# Fitting a nanobody to a Ruminococcus GNAT acetyltransferase

Covering a hydrophobic surface releases water favorably, but burying a carboxylate is costly unless it finds a new polar partner. This site on a GNAT family acetyltransferase from Ruminococcus posed both problems together, with glutamates lying among methionines and aromatic rings. All structures and binding outcomes described here were computed, not measured.

Target sequence: MTILQTERLLLRPLAPTDFTAFRTFAADGELTKYMLFYPLEQEAELHTFLQNAAQAWNSLFPQTYEFAVLRKAELLGTVTLEYMTPEQGMLGWLFRADAHGKGYATEAAKAVVEWCREKLPYRTLVACCDARNAASERVMQRIGMHFSETGSRTYPQTGETAEERTYIMTL

Starting nanobody: QLQLVESGGGLVQAGGSLRLSCTASGSSNVMGWFRQGPGKEREFVAVINLYIGKTYYVDSVKGRFTISRDNAKNTLYLQMNSLKSEDTAVYYCAADLARETSSGDYWGKGTRVTVSS

A model of the two together, with the target as the first chain:
């Protein structure tokens, strides 16, 4: 079982037993307004997400790594590493509102970057955000990513098209 | 490298039905259908996110179109009922849409649907 430890945080596989804590932020519409496919408001959606995250960890060649991020046994958020190509992965994160502004996302994401450098064959990492999501963009900058390109995204929930910013890091 | 091959397009009268298929050479958790009508930009039609078990549709097709996936065959479907002339377009299958970065998406070559009145 993969376990990462930082100065303040423990990262482990996100699991179905995290349902109650995960729901508190994954189902929050305001918190997730700049995320595709969120909020996860239905219990069935939350259960399916958590079962698939656990199954991906148990696969021989995981396509997605969902890390639970804990401080003193409390779930603060998640960091996601997703396969794009044999040499490229994509990072994402989602944290509780009361965990913002304390450097937790940066600290957790750096740990996942280092784990990825040591354990996976990726040569680059990518992260994307809605251009309005300044907080996520700051995390990308703080972990050492560089702006790459502007694009667009379409939110399936609303059909809204918005500007997307893409950052890249060489490993 | 994910390859996507669409089929099932054709000429159909208004009110009719078609089922589009998209066979993928590998798996993806997020797949969907987009379309481009004459003189229009490509638009979202339907997306399925298998990771969370959720489907999304553009308002104009809700209740008429159904997206589904046969995991054993790596085949994505779009069942199109009650077709209207406004549905005339080239329909594209796409994969890896969860990232929605311009460089990360995989697209098929498209299949033409023409709805005659």
């Amino acid at each position: 079982m993969t376990i990462l430890q930082t100065e303040r945080l423990l990262l482990r596989p996100l699991a179905p037993t995290d349902f109650t804590a995960f729901r508190t932020f994954a189902a929050d519409g305001e918190l997730t307004k700049y995320m595709l496919f969120y909020p996860l408001e239905q219990e069935a959606e939350l259960h399916t997400f958590l079962q698939n995250a656990a199954q991906a960890w148990n696969s021989l060649f995981p396509q997605t790594y969902e890390f639970a991020v804990l401080r003193k046994a409390e779930l603060l958020g998640t960091v996601t590493l997703e396969y794009m190509t044999p040499e490229q992965g994509m990072l994402g994160w989602l944290f509780r509102a009361d965990a913002h502004g304390k450097g937790y996302a940066t600290e957790a994401a750096k740990a996942v970057v280092e784990w990825c450098r040591e354990k996976l064959p990726y040569r680059t990492l990518v992260a994307c955000c809605d251009a309005r999501n300044a907080a996520s963009e700051r995390v990308m900058q703080r972990i050492g990513m560089h702006f790459s390109e502007t694009g667009s995204r379409t939110y399936p929930q609303t059909g809204e098209t918005a500007e997307e910013r893409t950052y890249i890091m060489t490993l | 490298q994910l390859q996507l091959v669409e089929s099932g397009g054709g000429l159909v009268q208004a009110g009719g039905s078609l089922r589009l298929s998209c066979t993928a050479s590998g798996s993806s958790n997020v797949m969907g259908w987009f379309r481009q009508g004459p003189g229009k930009e490509r638009e979202f039609v339907a997306v399925i996110n298998l990771y969370i078990g959720k489907t999304y549709y553009v308002d104009s097709v809700k209740g008429r179109f159904t997206i589904s996936r046969d995991n054993a065959k790596n085949t994505l479907y779009l069942q199109m009922n009650s077709l209207k002339s406004e549905d005339t377009a080239v329909y594209y299958c796409a994969a890896d849409l969860a990232r929605e970065t311009s460089s990360g998406d995989y697209w098929g070559k498209g299949t033409r649907v023409t709805v005659s009145s």

Numbering runs sequentially along each chain and follows no antibody scheme. Each design was made from the best one so far, called the parent. The starting nanobody could not be placed reliably on the target.

## CDR2, CDR3 and the strand around target Met84

The first design combined Tyr51Phe and Lys54Ile in the binder's CDR2 loop with Arg99Tyr in CDR3, and was predicted to bind less tightly than the parent. It gave up positive charge for a more hydrophobic surface, but neither molecule had a dependable pose, so contacts could not explain the loss.

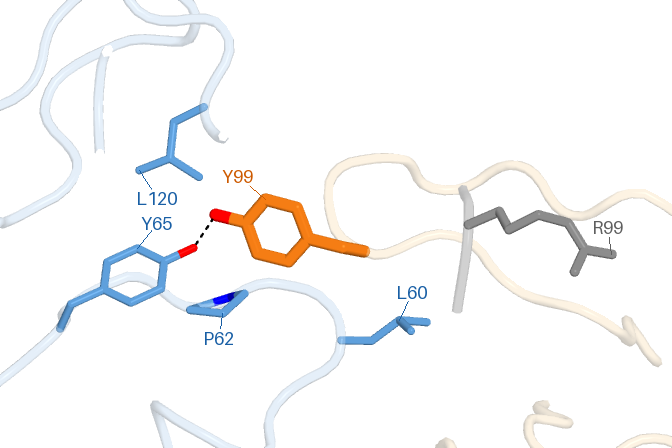
Arg99Tyr near target Leu60, Pro62, Tyr65 and Leu120, with the parent laid onto the new pose (old side chain gray, new one orange, target residues blue). Throughout, dashed lines are the polar contacts of just the one model drawn; the description keeps to bonds found in a majority of the models.

The computed affinity of the Ala98Val design, changed in CDR3, came out ahead of the parent's. The binder now took a defined position, with Val98 against target Glu82, Met84 and Met90. The branched side chain probably covered the methionines better than a lone methyl group could. This design became the parent.

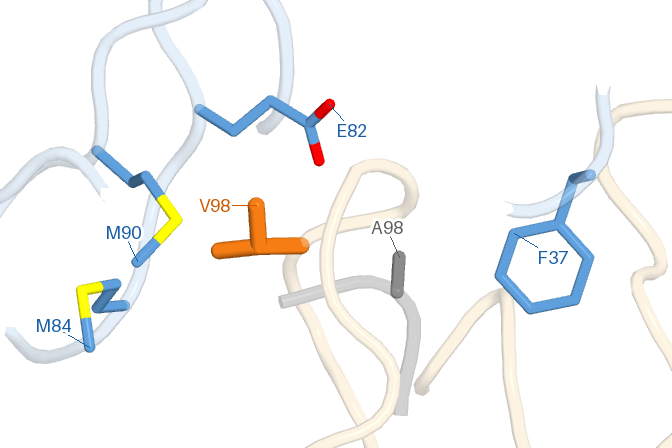
Ala98Val with target Phe37, Glu82, Met84 and Met90.

Leu50Val, in CDR2, greatly weakened predicted binding. Binder Leu50 had only grazed target Asn52, yet with valine the pose became uncertain. So slight a contact did not explain the loss; leucine may instead have supported the loop's shape. It was retained.

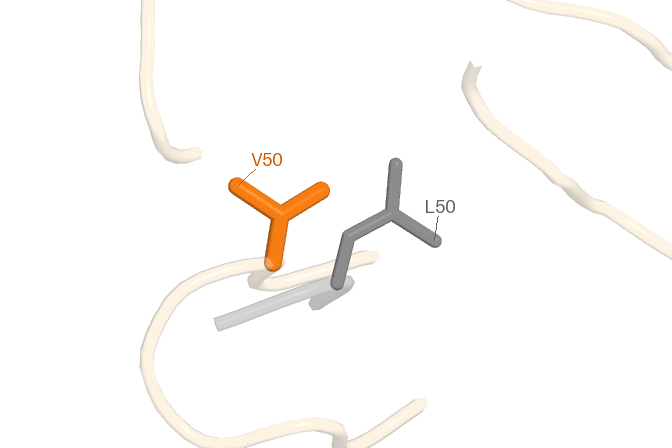
Leu50Val, with no target residue close enough to be drawn.

The design with Leu97Arg and Glu100Arg, both in CDR3, was expected to bind more tightly than the parent. Binder Arg97 kept leucine's contact with target Met84 and added Tyr83. Binder Glu100 had brushed target Leu36 and Arg153, whereas Arg100 lay against target Met90. Elsewhere, binder Ile52 left target Leu40. Added positive charge plausibly suited these acidic strands, although neither change was tested alone. Both were carried forward.

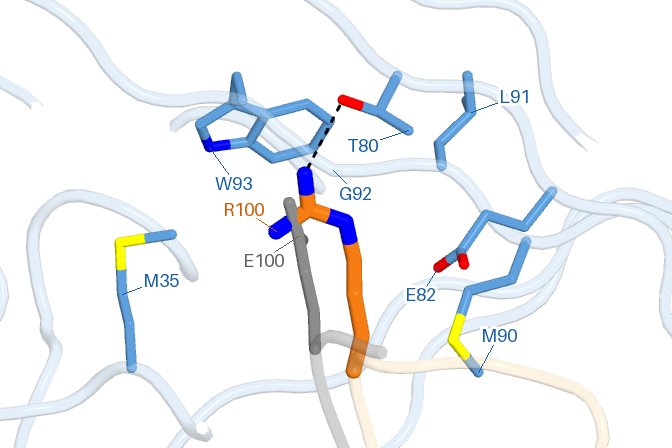
Glu100Arg among target Thr80, Glu82, Met90, Gly92 and Trp93.

## The target's Phe37 loop, Thr154 and the neighboring glutamates

With Ile52Val in CDR2, Tyr56Phe just beyond it and Thr101Tyr in CDR3, modelled affinity fell far behind the parent's. Binder residue 52 still met target Phe49, and residue 56 still met target Phe37, Pro156 and Gln157. Binder Thr101 had skimmed target Leu36, while the larger tyrosine found no lasting partner. These small differences left the large loss unexplained, and the parent stood.

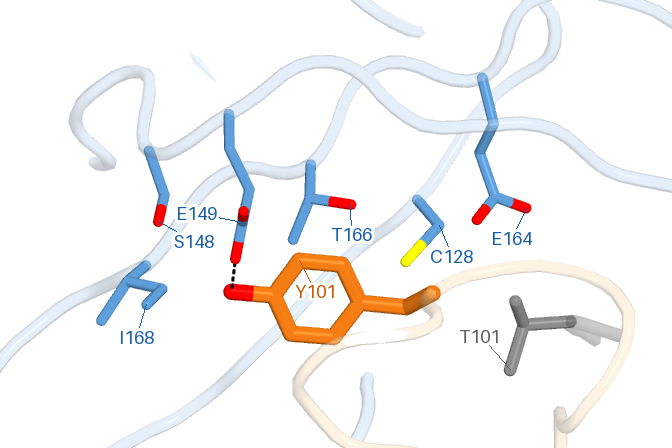
Thr101Tyr near target Cys128, Glu149, Glu164 and Thr166, with the parent laid onto the new pose.

Asn29Lys in CDR1, together with Lys54Ile and Arg99Tyr, sharply weakened predicted binding. Binder Lys29 turned a marginal contact with target Glu82 into a salt bridge, while Ile54 stayed beside target Glu45 without lysine's ion pair. Binder Arg99 had formed salt bridges with target Glu66 and Glu82; Tyr99 instead lay against target Leu36, Phe37 and Thr154, bonding to the last backbone to backbone. Binder Tyr51 gained target Thr64, and binder Ile52 gained target Phe37. The lost salt bridges may have outweighed these gains, and the design was dropped.

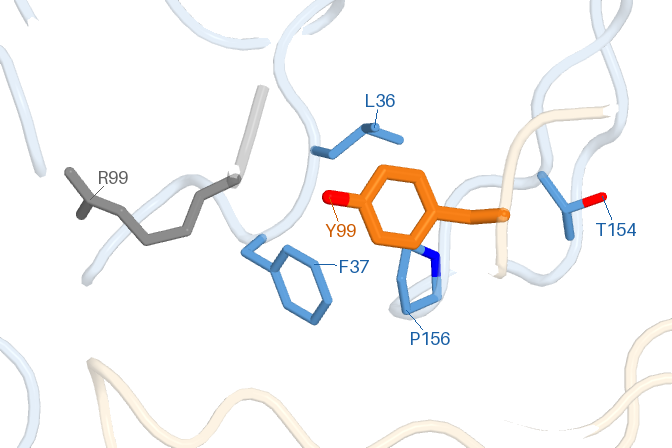
Arg99Tyr with target Leu36, Phe37, Thr154 and Pro156, the parent laid onto the new pose.

The design with Lys54Ile, Arg99Tyr and the CDR3 change Ser102Phe was predicted to bind far more tightly than the parent. Binder Ser102 had offered only a hydrogen bond to the backbone of target Thr154. Phe102 bonded to that backbone through its own and nestled against target Phe37, Thr154 and Pro156. Binder Tyr99 gave up arginine's salt bridges but settled among target Phe49, Glu66, Thr80 and Glu82, hydrogen bonding to Glu66 and, through its backbone, to Glu82. Binder Ile54 again touched target Glu45 without an ion pair, and the framework's Phe34 reached target Thr154.

This design differed from the previous one only at positions 29 and 102. Phe102 may have filled the patch by target Phe37 and steered Tyr99 toward the glutamates, or Lys29 may earlier have competed for target Glu82. All three changes entered the parent.

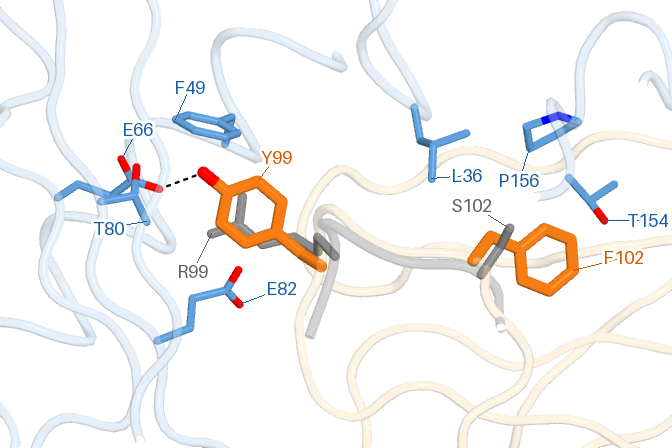
Arg99Tyr and Ser102Phe with target Phe49, Glu66, Thr80, Glu82, Thr154 and Pro156.

The computed affinity of Val47Arg, a framework change just before CDR2, came out far behind the parent's. Binder Val47 had rested on target Phe37 and Pro156, and with arginine no reliable pose remained. A long, charged side chain was probably a poor match for these nonpolar rings. Valine stayed.

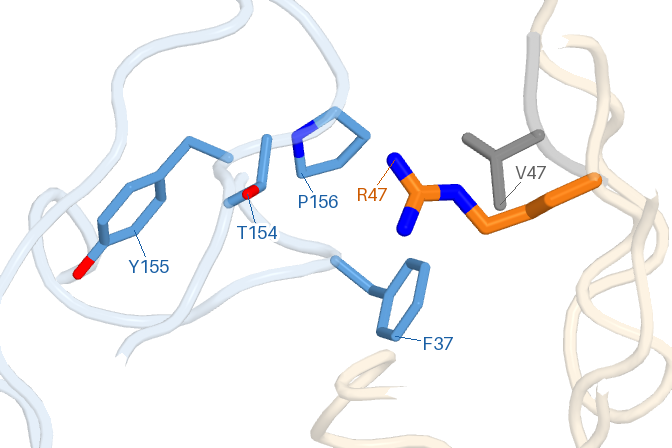
Val47Arg with target Phe37, Thr154, Tyr155 and Pro156.

## The binder loops around target Glu82 and Thr154

Ile52Leu, Val98Lys and Arg100His together greatly weakened modelled binding. Binder Leu52 kept target Phe37 and Leu40 but exchanged Glu45 for Phe49. Binder Lys98 kept target Glu82 and Met90 and added Met84, while binder Arg97 lost its hydrogen bond to the Met84 backbone. Binder His100 bonded to target Glu82 and touched Met90, but lacked arginine's reach to Thr80 and Gly92. A charge beside the methionines or the shorter reach could have been responsible. None of the changes was kept.

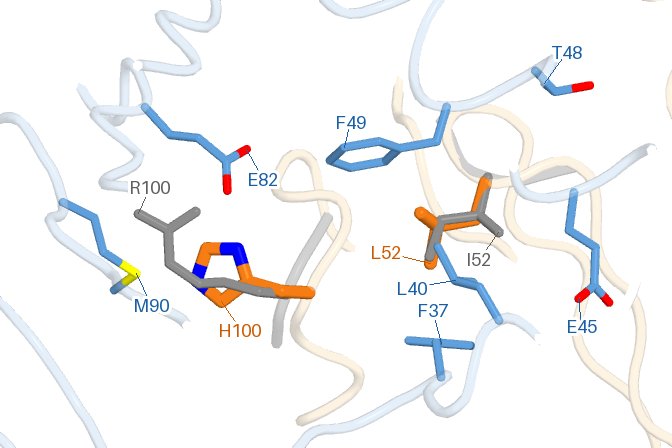
Arg100His and Ile52Leu with target Phe37, Leu40, Glu45, Phe49, Glu82 and Met90.

The design with Arg97Val and Tyr99Val was expected to bind far less tightly than the parent. Binder Val97 still touched target Met84 but no longer bonded to its backbone. Of tyrosine's contacts, Val99 preserved only the main-chain bond to target Glu82. The binder shifted, and its Phe34 and Phe102 parted from target Thr154, suggesting that one end of CDR3 helped position the other. The parent was retained.

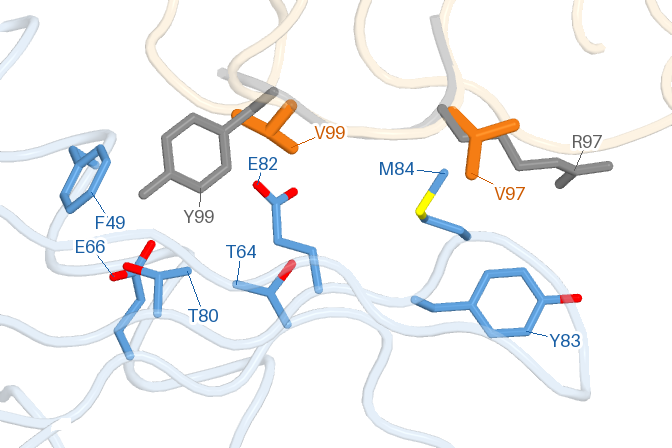
Tyr99Val and Arg97Val with target Phe49, Glu66, Thr80, Glu82, Tyr83 and Met84.

With Ile54Lys, Val98Ala and Arg100Met, predicted affinity came out about even with the parent's. Binder Lys54 recovered its salt bridge to target Glu45 and bonded to the backbone of target Phe37 and Pro39. Binder Ala98 lost target Met90, but Met100 covered it, kept arginine's contacts with target Thr80, Glu82 and Gly92, and added a main-chain bond to Glu82. Gains and losses may have cancelled, and in this combination position 100 needed no charge. The parent stayed in place.

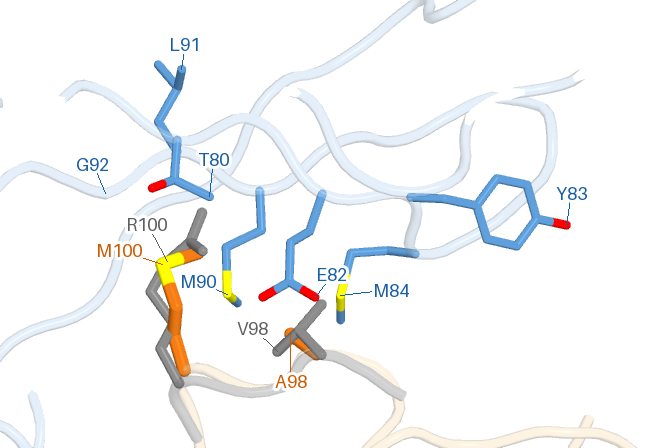
Arg100Met and Val98Ala with target Thr80, Glu82, Met84, Met90 and Gly92.

Val98Ala paired with Phe102Ser severely weakened computed binding. Binder Val98 had touched target Glu82 and Met90, and Phe102 had covered target Phe37, Thr154 and Pro156; neither small replacement held a persistent contact. The pose moved, and binder Tyr99 left target Phe49 and Glu66 for the Thr154 backbone. This echoed the Lys29 design, which also paired Tyr99 with Ser102, and suggested that the aromatic residues cooperated, though Ala98 may have contributed. The design was set aside.

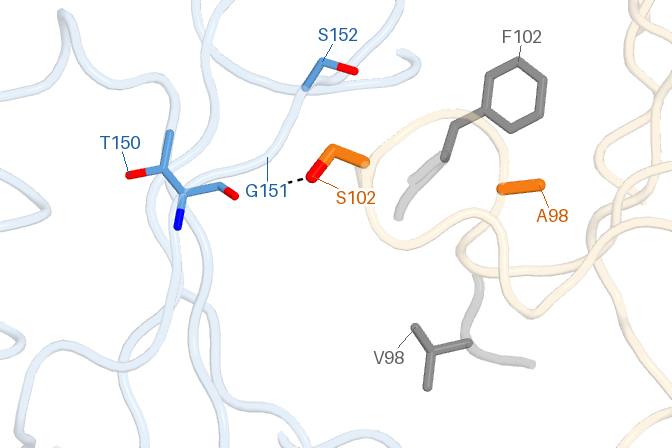
Phe102Ser and Val98Ala with target Thr150, Gly151 and Ser152, the parent laid onto the new pose.

The design with Asn29Val, Ile54Leu and Tyr99Asn was predicted to bind much less tightly than the parent. Binder Val29 lost a faint contact with target Glu82, and Leu54 met target Glu45 as isoleucine had. Binder Asn99 hydrogen bonded to target Glu82 but gave up Phe49, Glu66 and Thr80, while binder Ser103 lost its bond to target Glu164. The missing ring seemed the likeliest cause, though it was not isolated. These changes were discarded.

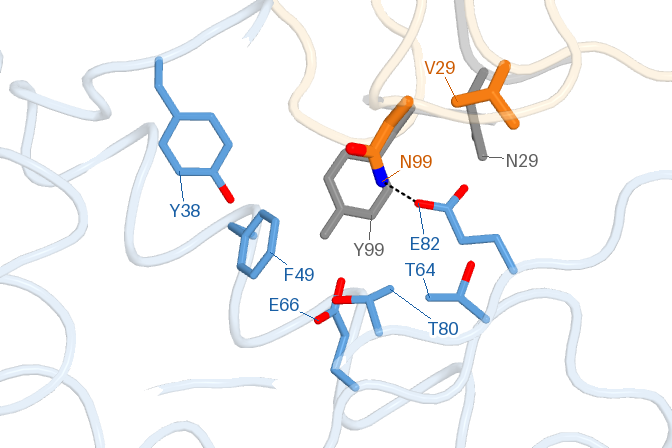
Tyr99Asn and Asn29Val with target Phe49, Thr64, Glu66, Thr80 and Glu82.

The modelled affinity of Tyr99Pro alone came out far behind the parent's. Tyrosine had spanned target Phe49, Glu66, Thr80 and Glu82, whereas the proline design could not be placed with confidence. Proline lacks the aromatic ring, the hydroxyl and the backbone NH, and it restricts loop shape; any of these could have mattered. Tyrosine stayed.

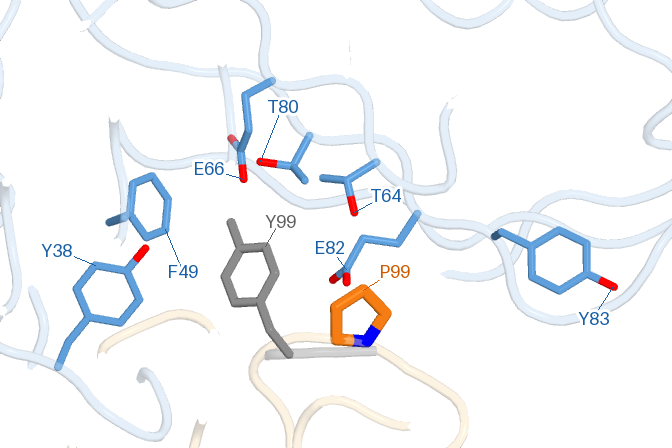
Tyr99Pro laid onto the parent's pose, with target Phe49, Glu66, Thr80 and Glu82.

Val30Glu in CDR1, with Arg97Tyr and Phe102Asn, greatly weakened predicted binding. In the parent, binder Val30 and Phe102 both leaned on target Phe37, and Arg97 bonded to the backbone of target Met84. The new design had no trustworthy pose to compare. Polar side chains probably suited the Phe37 patch poorly, but no single change could be blamed, and none was adopted.

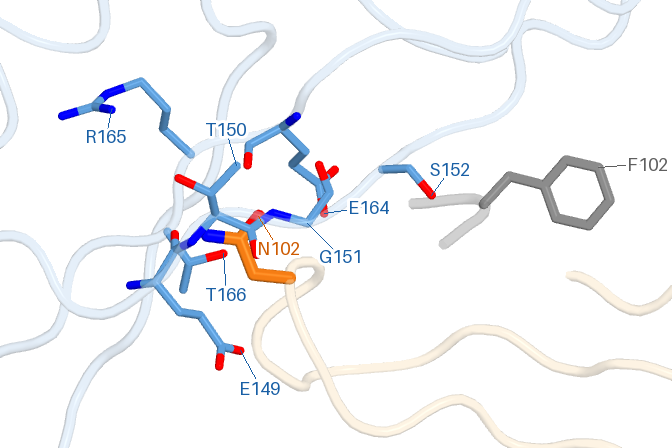
Phe102Asn laid onto the parent's pose, with target Glu149, Thr150, Ser152 and Glu164.

## The whole interface

The best design carried Lys54Ile, Leu97Arg, Ala98Val, Arg99Tyr, Glu100Arg and Ser102Phe. It had a confidently modelled interface and was predicted to bind far better than the starting nanobody.

Best sequence: QLQLVESGGGLVQAGGSLRLSCTASGSSNVMGWFRQGPGKEREFVAVINLYIGITYYVDSVKGRFTISRDNAKNTLYLQMNSLKSEDTAVYYCAADRVYRTFSGDYWGKGTRVTVSS

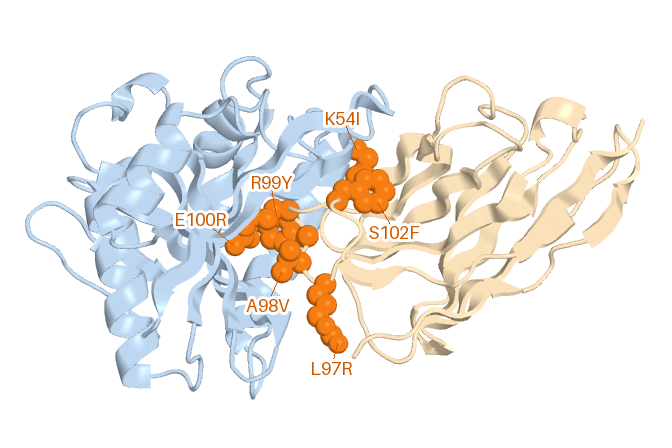
The whole complex, with the target pale blue, the binder pale orange and side chains that differ from the start as orange spheres.

The predictions favored aromatic anchors at binder positions 99 and 102, used together. Tyrosine at 99 offered a ring to target Phe49 and hydrogen bonds to Glu66 and Glu82. Phenylalanine at 102 joined binder Val30, Val47, Ile52 and Tyr56 in a largely nonpolar cover over target Phe37 and its surroundings.

Along the target's strands, the models favored Arg97 for reaching the backbone of target Met84, a compact nonpolar residue at 98, and a long side chain at 100 that extended to target Thr80 and Gly92. Methionine at 100, alanine at 98 and lysine at 54 were tolerated as a set. The predictions argued against shortening binder Leu50, putting charge against the target's Phe37 patch, or replacing either aromatic anchor with a small or polar residue.